Side-chain changes in a nanobody against a Mos1 transposase HTH domain

The target was the Mos1 transposase HTH domain-containing protein of Trichuris suis, possibly a single domain of it: MENRVDVRFQQRAVIKFLFHEGVSSDEIHRRLLEVYKDDALSYPRVKFWIAEFRRGRESICDEPRSGRPIEAASNENVAAMNKMVLENRRIAIAEIMARTKLSCGTVESILRDHLRL

The starting nanobody, numbered sequentially along its chain, was: QVQLQESGGGLVQAGGSLRLSCAASGSTISYYTIGWYRQAPGKEREFVAGITYNGNTDYADSVKGRFTISRDNAKNTVYLQMNSLKPEDTAVYYCAVDADVLMLYIPREPEFYDYWGQGTQVTVSS

Predicted complex (target, then binder):
């Protein structure tokens, strides 16, 4: 079954790549529409991500704007993620986020620091 | 495609309460940010409240403490509980979906919302 969450999440990586290639925002959006059709990110959202990458953002994760504390990597969250990874070693970050309600940054931190992935 | 249908609007006396519902169909909204907007006659559409996929909320200053946004992903529905209603809350209320996924940010700019309901009228009498 095609995962619509993954399709939209992956577009951020496509935008990042094309932006660093020097492709204009209009052309990036046109290519997304051609490939993703109804699942394509809107032009305002494409411009949002381009602006973020232009400012030097390295991650495709959304970050808190208000400086709110990042969720801690609790033992419960680490155990839940470990179980999910053992069930499916190719599980996508977006699926982990959706199931755990954790932020992208927290999921990446747990994968890197606690599960050595 | 997500289709949104608001309900629960009506006429209520000042000081009263209403609960609005925004039922989604066509796709799950569990991964999306949902916003409520309102538009009074002769005014621009304004942000009221929003909720992220993981439950973070934001409110316009004019409704903070009186309104509560919540979501029930099992019912594919978002709610706006409106308490201590005032005549200035009179408006058509719209729910909207930001279809970018897993965002921690709640946009206040309506241009970021991809799908909109038809609206439900709320009228608060003095």
């Amino acid at each position: 079954m095609e995962n619509r969450v993954d399709v939209r999440f992956q577009q951020r990586a496509v935008i990042k790549f094309l932006f660093h290639e020097g492709v204009s925002s209009d052309e990036i959006h046109r290519r997304l529409l051609e490939v993703y059709k109804d699942d394509a990110l809107s032009y305002p959202r494409v411009k949002f991500w381009i602006a973020e990458f232009r400012r030097g953002r390295e991650s495709i994760c959304d970050e808190p704007r208000s400086g709110r504390p990042i969720e801690a990597a609790s033992n419960e969250n680490v155990a839940a993620m470990n179980k999910m990874v053992l069930e499916n070693r190719r599980i996508a970050i977006a699926e982990i986020m959706a199931r755990t309600k954790l932020s992208c940054g927290t999921v990446e931190s747990i994968l890197r620091d606690h599960l050595r992935l | 495609q997500v289709q949104l249908q608001e309900s629960g609007g009506g006429l209520v006396q000042a000081g009263g309460s209403l609960r609005l519902s925004c039922a989604a169909s066509g796709s799950t909204i569990s991964y999306y940010t949902i916003g409520w907007y309102r538009q009074a006659p002769g005014k621009e559409r304004e942000f009221v409240a929003g909720i992220t996929y993981n439950g973070n909320t934001d409110y316009a200053d004019s409704v903070k403490g009186r309104f509560t946004i919540s979501r029930d992903n099992a019912k594919n529905t978002v709610y706006l509980q409106m308490n201590s209603l005032k005549p200035e809350d009179t408006a058509v209320y719209y729910c909207a979906v930001d279809a970018d996924v897993l965002m921690l940010y709640i946009p206040r700019e309506p241009e970021f919302y991809d799908y909109w309901g038809q609206g439900t009228q709320v009228t608060v009498s003095s």

Nothing was measured experimentally, and all structures and effects on binding are computational predictions.

The first trial, A99S/L102V in CDR3, was predicted to weaken binding. In the starting design, the backbone of Ala99 hydrogen-bonded to the target's Arg8, while the binder's Leu102 rested against a hydrophobic patch of target Val5, Ala94, Met97 and Ala98. The variant could not be placed reliably. A shorter valine may have underfilled the patch, although the serine could also have contributed.

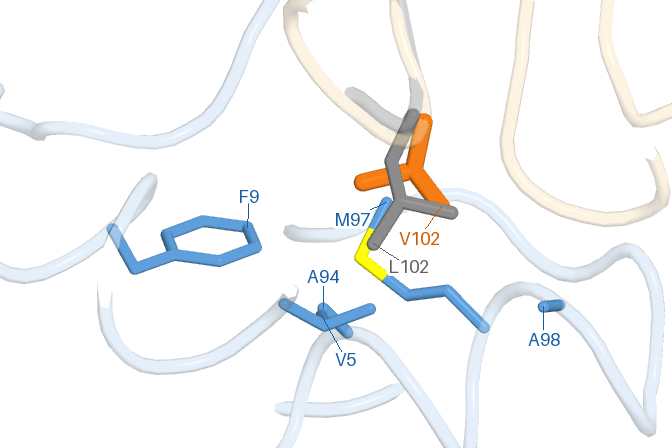
L102V beside target Val5, Phe9, Ala94, Met97 and Ala98, with the old side chain gray, the new one orange and target residues blue. These views use one predicted model apiece and draw its polar contacts as dashes; the description keeps to bonds found in a majority of the models.

E111M/F112K, also in CDR3, was expected to hurt greatly. The binder's Glu111 had touched target Pro44, and Phe112 had lain against target Pro44, Arg45 and Phe48. No dependable model of the new complex emerged. Lysine plausibly brought an unwelcome positive charge next to Arg45, but its effect was not separated from that of the methionine.

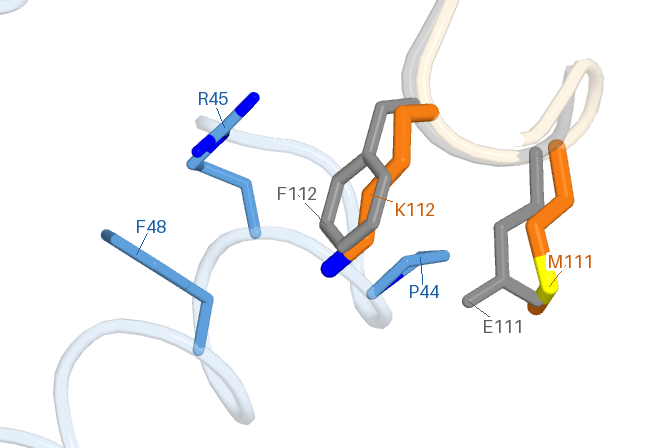
E111M/F112K laid onto the earlier design's pose, with target Pro44, Arg45 and Phe48.

With D98Y/M103S, the nanobody was predicted to bind much more weakly. These CDR3 changes removed the charge behind Asp98's salt bridge to target Arg45, along with the methionine that had nestled against target Phe48, Trp49 and Asp62. The variant's position was uncertain, and either loss might have been responsible.

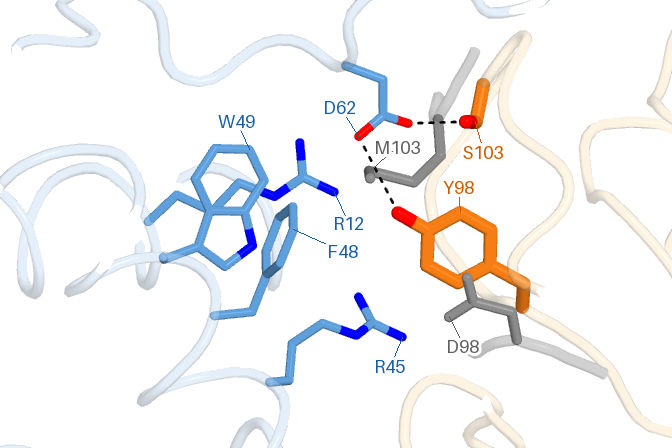
D98Y/M103S with target Arg12, Arg45, Phe48, Trp49 and Asp62.

Y31L/D100N was predicted to weaken binding severely. Tyr31 in CDR1 had contacted target Val5 and Ala98. Asp100 in CDR3 had formed salt bridges with target Arg12 and Arg45, hydrogen-bonded to Trp49 and lain against Leu41. Asparagine has a similar shape but no charge, which suggested a cause, although the leucine was introduced with it and the new contacts could not be established. The starting design remained the running best.

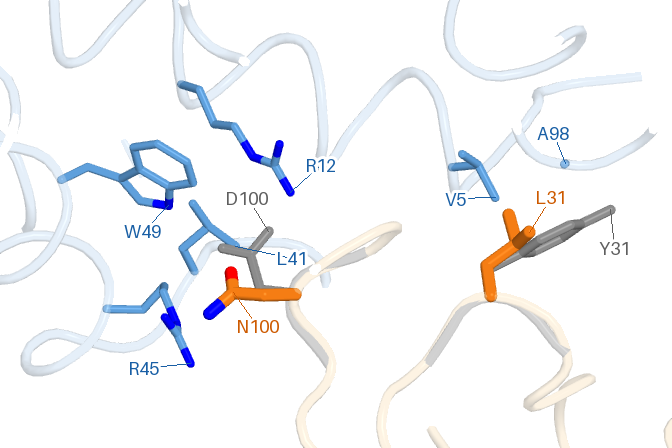
Y31L/D100N overlaid on the earlier design's pose, with target Val5, Arg12, Arg45, Trp49 and Ala98.

For V101P/L102F, the prediction was much tighter binding. Proline kept the valine's contacts with target Val5, Arg8 and Phe9, including a backbone hydrogen bond to Arg12. Phenylalanine covered the same patch as the leucine and also reached target Met1 and Phe9. Elsewhere, the binder's Tyr32 and Tyr115 gained hydrogen bonds to Arg8 and its Thr28 met target Glu2, while hydrogen bonds from Asn54 and Ala99 were lost. The larger ring may have filled the patch better and proline may have stiffened CDR3, but neither was tested alone. The pair was carried forward as the running best.

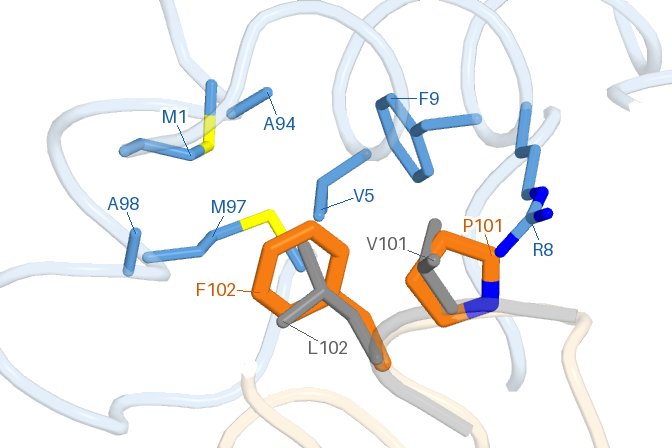
V101P/L102F among target Met1, Val5, Arg8, Phe9, Ala94, Met97 and Ala98.

F102Y/P107A was expected to hurt. The tyrosine hydrogen-bonded to the backbone of target Ala94 but lost contact with Met1, Phe9 and Ala98, and the binder's Thr28, Tyr31 and Tyr53 each gave up some packing. Accommodating the hydroxyl may have shifted the ring out of place. Binder position 107 only grazed target Arg45 in either form, though losing its proline could have altered the loop.

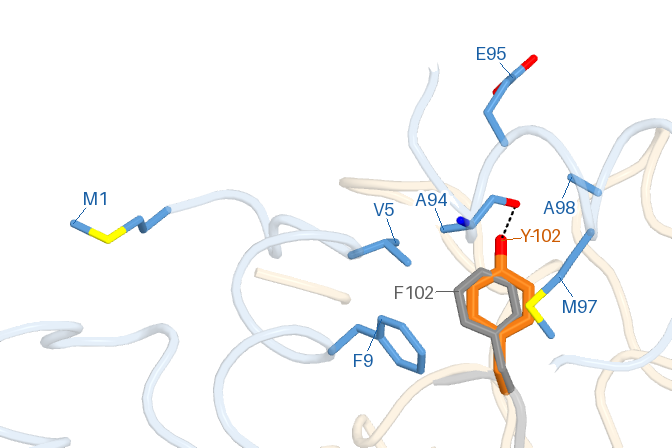
F102Y with target Met1, Val5, Phe9, Ala94, Met97 and Ala98.

F112L left predicted binding essentially unchanged. Leucine stayed against target Pro44 and Arg45 but did not reach Phe48, suggesting that the ring's extra contact was worth little. The change was not retained at this stage.

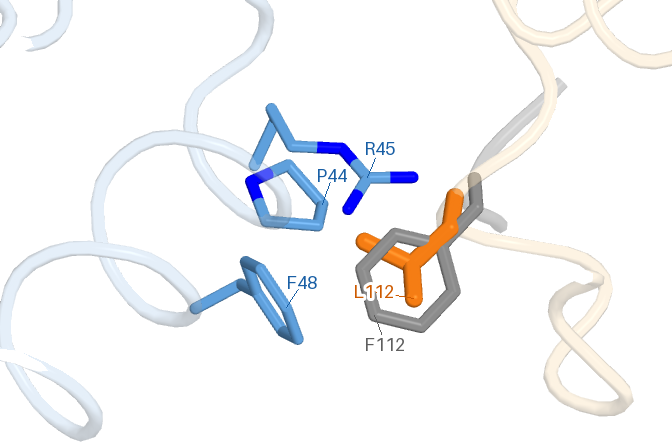
F112L next to target Pro44, Arg45 and Phe48.

F102D was predicted to weaken binding sharply. It replaced the ring spanning the target's hydrophobic patch with a short, charged side chain, and no trustworthy arrangement of the complex was found. This single change isolated the importance of binder position 102. The likely costs were lost packing and the removal of water from a carboxylate facing a nonpolar surface.

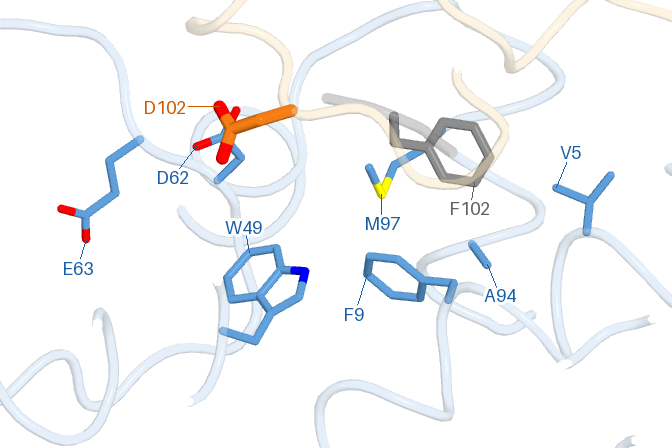
F102D superimposed on the earlier design's pose, with target Val5, Phe9, Ala94 and Met97.

The Y53L/D100S variant was predicted to bind far more weakly. Tyr53 in CDR2 had leaned on target Lys101 and hydrogen-bonded to the backbone of the target's Leu102. Serine at binder position 100 could not reproduce the salt bridges to target Arg12 and Arg45. As with asparagine there, the binding mode was left unresolved, consistent with a need for the charge, although both trials included a second change.

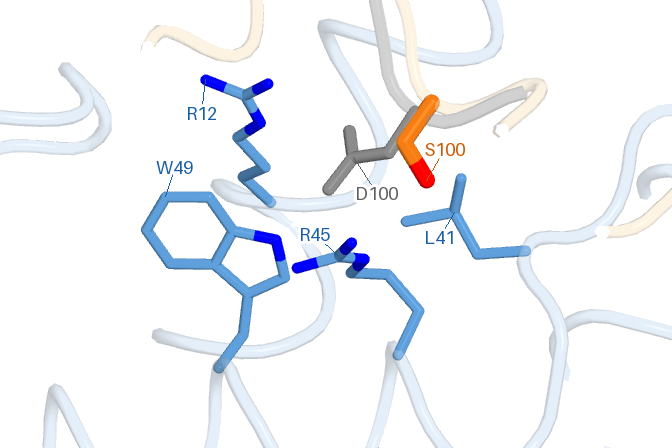
D100S laid onto the earlier design's pose, with target Arg12, Leu41, Arg45 and Trp49.

D114T in CDR3 was expected to hurt. Both aspartate and threonine merely brushed target Ser42, and the only other difference was added packing of the binder's Tyr32 against target Arg8. The contacts did not explain the result.

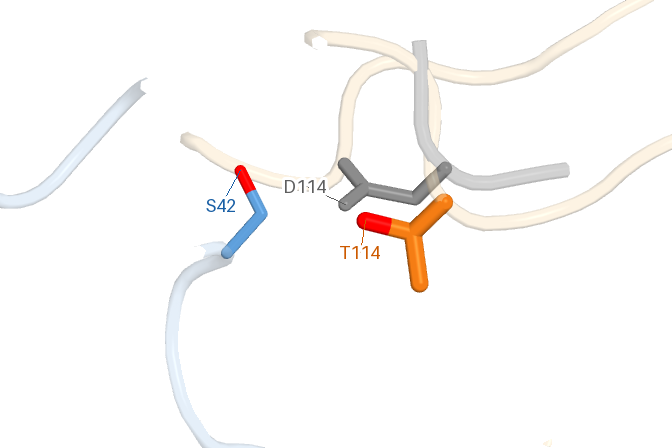
D114T near target Ser42.

Weaker binding was predicted for D98S. Serine still hydrogen-bonded to target Arg45, but the salt bridge was gone. A neutral hydrogen bond was apparently an incomplete substitute for charge pairing, in keeping with the earlier variant that carried tyrosine here.

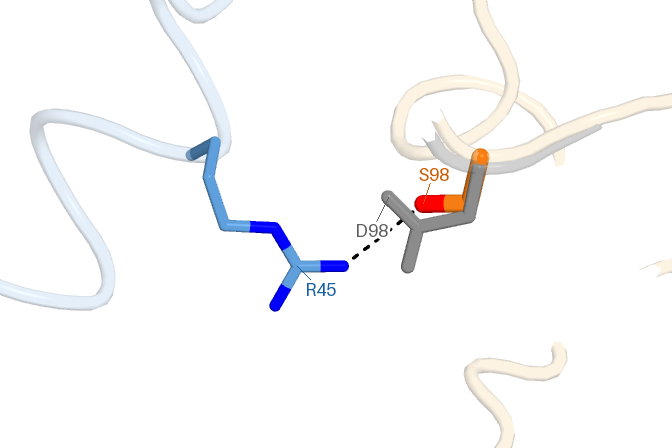
D98S facing target Arg45.

Y105E/E111W was expected neither to help nor to hurt appreciably. Like the tyrosine, Glu105 touched target Arg65 and made a backbone hydrogen bond to Asp62. It added contact with target Pro64, a salt bridge to Arg65 and a hydrogen bond to that residue's backbone. Tryptophan simply took over the contact with target Pro44. The new polar interactions may only have repaid the cost of displacing water, or the changes may have offset each other. Neither was kept.

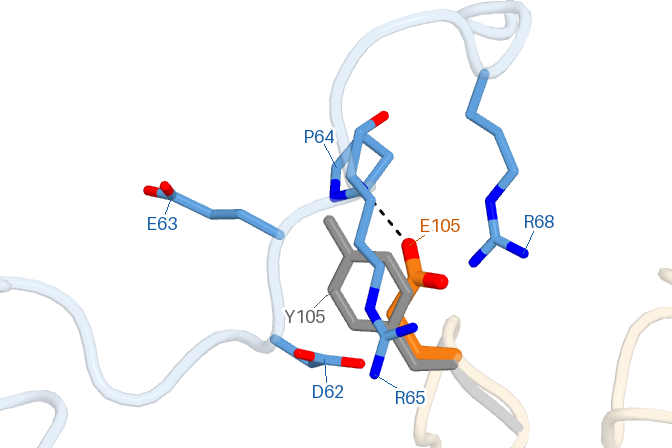
Y105E alongside target Asp62, Glu63, Pro64, Arg65 and Arg68.

Y31F/F102W was predicted to weaken binding greatly. Both new rings kept most of the old contacts but lost target Met1. The binder's Ala99 regained its backbone hydrogen bond to target Arg8, whereas Tyr32 lost its bond to Arg8, Thr28 left Glu2 and Tyr53 no longer pressed against Lys101. Tryptophan may have been too bulky to let the neighboring loops settle, though a role for the missing Tyr31 hydroxyl could not be excluded.

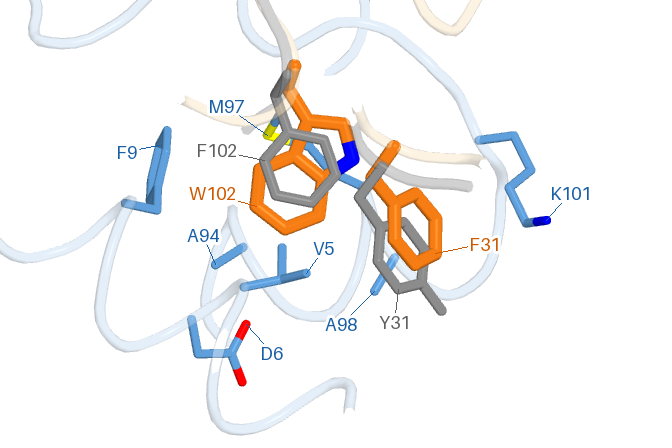
Y31F/F102W with target Val5, Phe9, Ala94, Met97, Ala98 and Lys101.

Y53F/L104Q was predicted to strengthen binding. Phe53 stayed against target Lys101 without the tyrosine's hydrogen bond. In CDR3, Gln104 kept the leucine's backbone hydrogen bond to target Asp62 and its contact with Ser103, but lost a backbone bond to Arg68 and packing against Asp62, Glu63 and Pro64. The binder's Asn54 recovered its hydrogen bond to the Lys101 backbone, and Ala99 came against target Arg8. Glutamine may have suited these polar surroundings better, but the contacts gave no clear explanation and neither change could be credited alone. This variant became the running best.

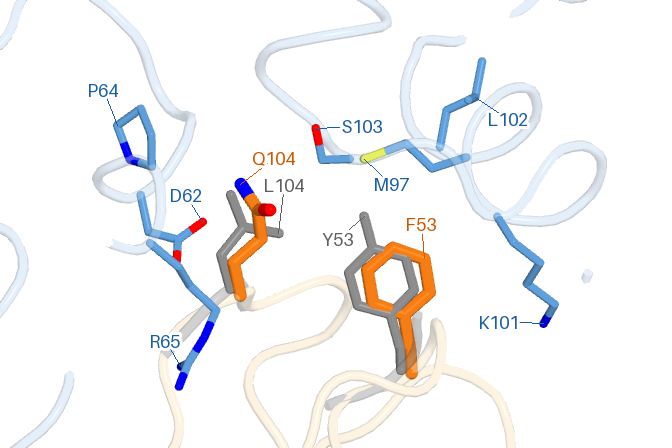
Y53F/L104Q with target Asp62, Pro64, Lys101, Leu102 and Ser103.

F112L, tried again on this background, was expected to help. Here the phenylalanine already lacked contact with target Phe48, so leucine preserved its remaining partners, Pro44 and Arg45. The binder's Gln104 gained contact with target Glu63, while Ala99 drew away from Arg8. The smaller side chain may have fitted this pose more easily, and the earlier neutral result suggested that its value depended on the rest of the binder. It joined the running best.

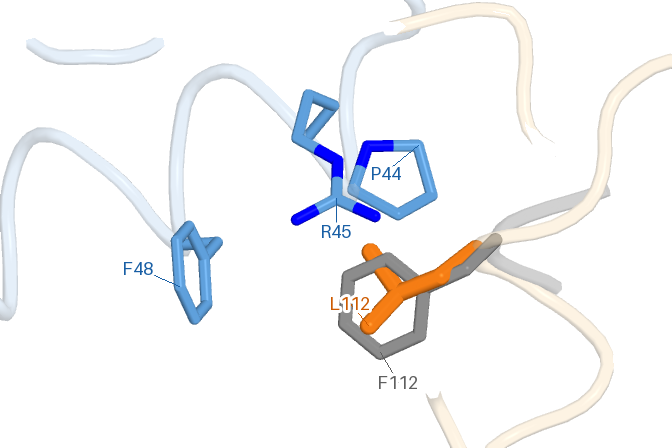
F112L with target Pro44, Arg45 and Phe48.

P101E/E111I was predicted to make binding much weaker. Glutamate kept the backbone hydrogen bond to target Arg12 and added bonds to the backbone of Val7, Arg8 and Phe9, but exchanged the proline's packing on Val5 and Phe9 for contact with Asp6. Isoleucine still touched target Pro44. The binder's Gln1 gained a hydrogen bond to target Asp39 and Ala99 returned to Arg8, while Tyr31 and Phe102 both lost Met1. Placing a carboxylate beside an acidic residue, at the expense of nonpolar packing, probably outweighed the new bonds, although the isoleucine may have contributed.

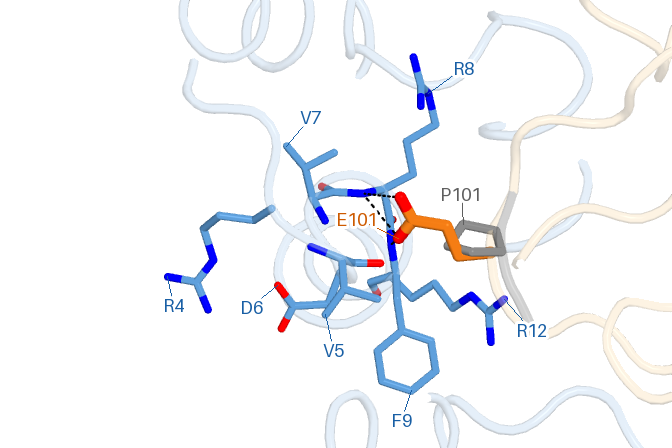
P101E against target Val5, Asp6, Val7, Arg8, Phe9 and Arg12.

The best design overall carried Y53F/V101P/L102F/L104Q/F112L. Its interface was modelled with confidence, and it was predicted to bind much more tightly than the starting nanobody.

Its sequence was: QVQLQESGGGLVQAGGSLRLSCAASGSTISYYTIGWYRQAPGKEREFVAGITFNGNTDYADSVKGRFTISRDNAKNTVYLQMNSLKPEDTAVYYCAVDADPFMQYIPREPELYDYWGQGTQVTVSS

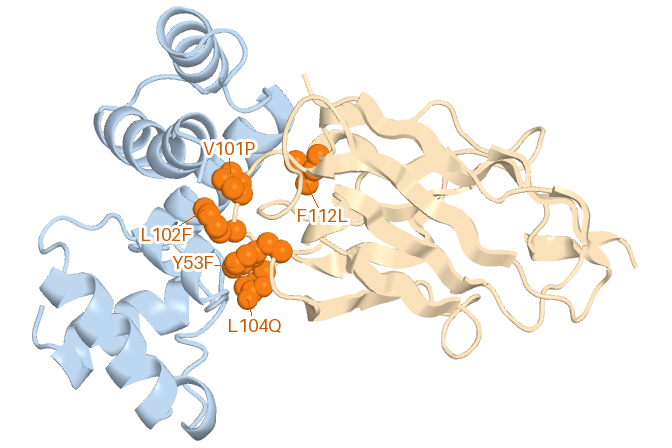
The final complex, with the target pale blue, the binder pale orange and side chains that differ from the start as orange spheres.

The predictions favored a CDR3 that set acidic residues against the target's arginines and nonpolar ones against its hydrophobic patches. Aspartate was preferred at binder positions 98 and 100, facing target Arg45 and Arg12, with the more direct evidence at 98. At 102, phenylalanine best suited the surface around target Val5, Phe9, Ala94, Met97 and Ala98, accompanied by a compact proline at 101. The favored design also kept Met103 against target Phe48 and Trp49, Tyr31 near Met1, and Tyr32 and Tyr115 bonded to Arg8, though these were not tested individually. Around this core, it had Phe53 against target Lys101, Gln104 near Glu63 and Ser103, and the nonpolar Leu112 beside Pro44 and Arg45.

The computed outcomes argued against aspartate at binder position 102 and against replacing Asp98 with serine or Asp114 with threonine. On the less certain evidence of paired changes, they also disfavored neutralizing Asp100, shortening Met103, placing glutamate at 101 or lysine at 112, and using valine, tyrosine or tryptophan at 102. Added hydrogen bonds did not by themselves bring tighter predicted binding, particularly where they came at the cost of hydrophobic packing.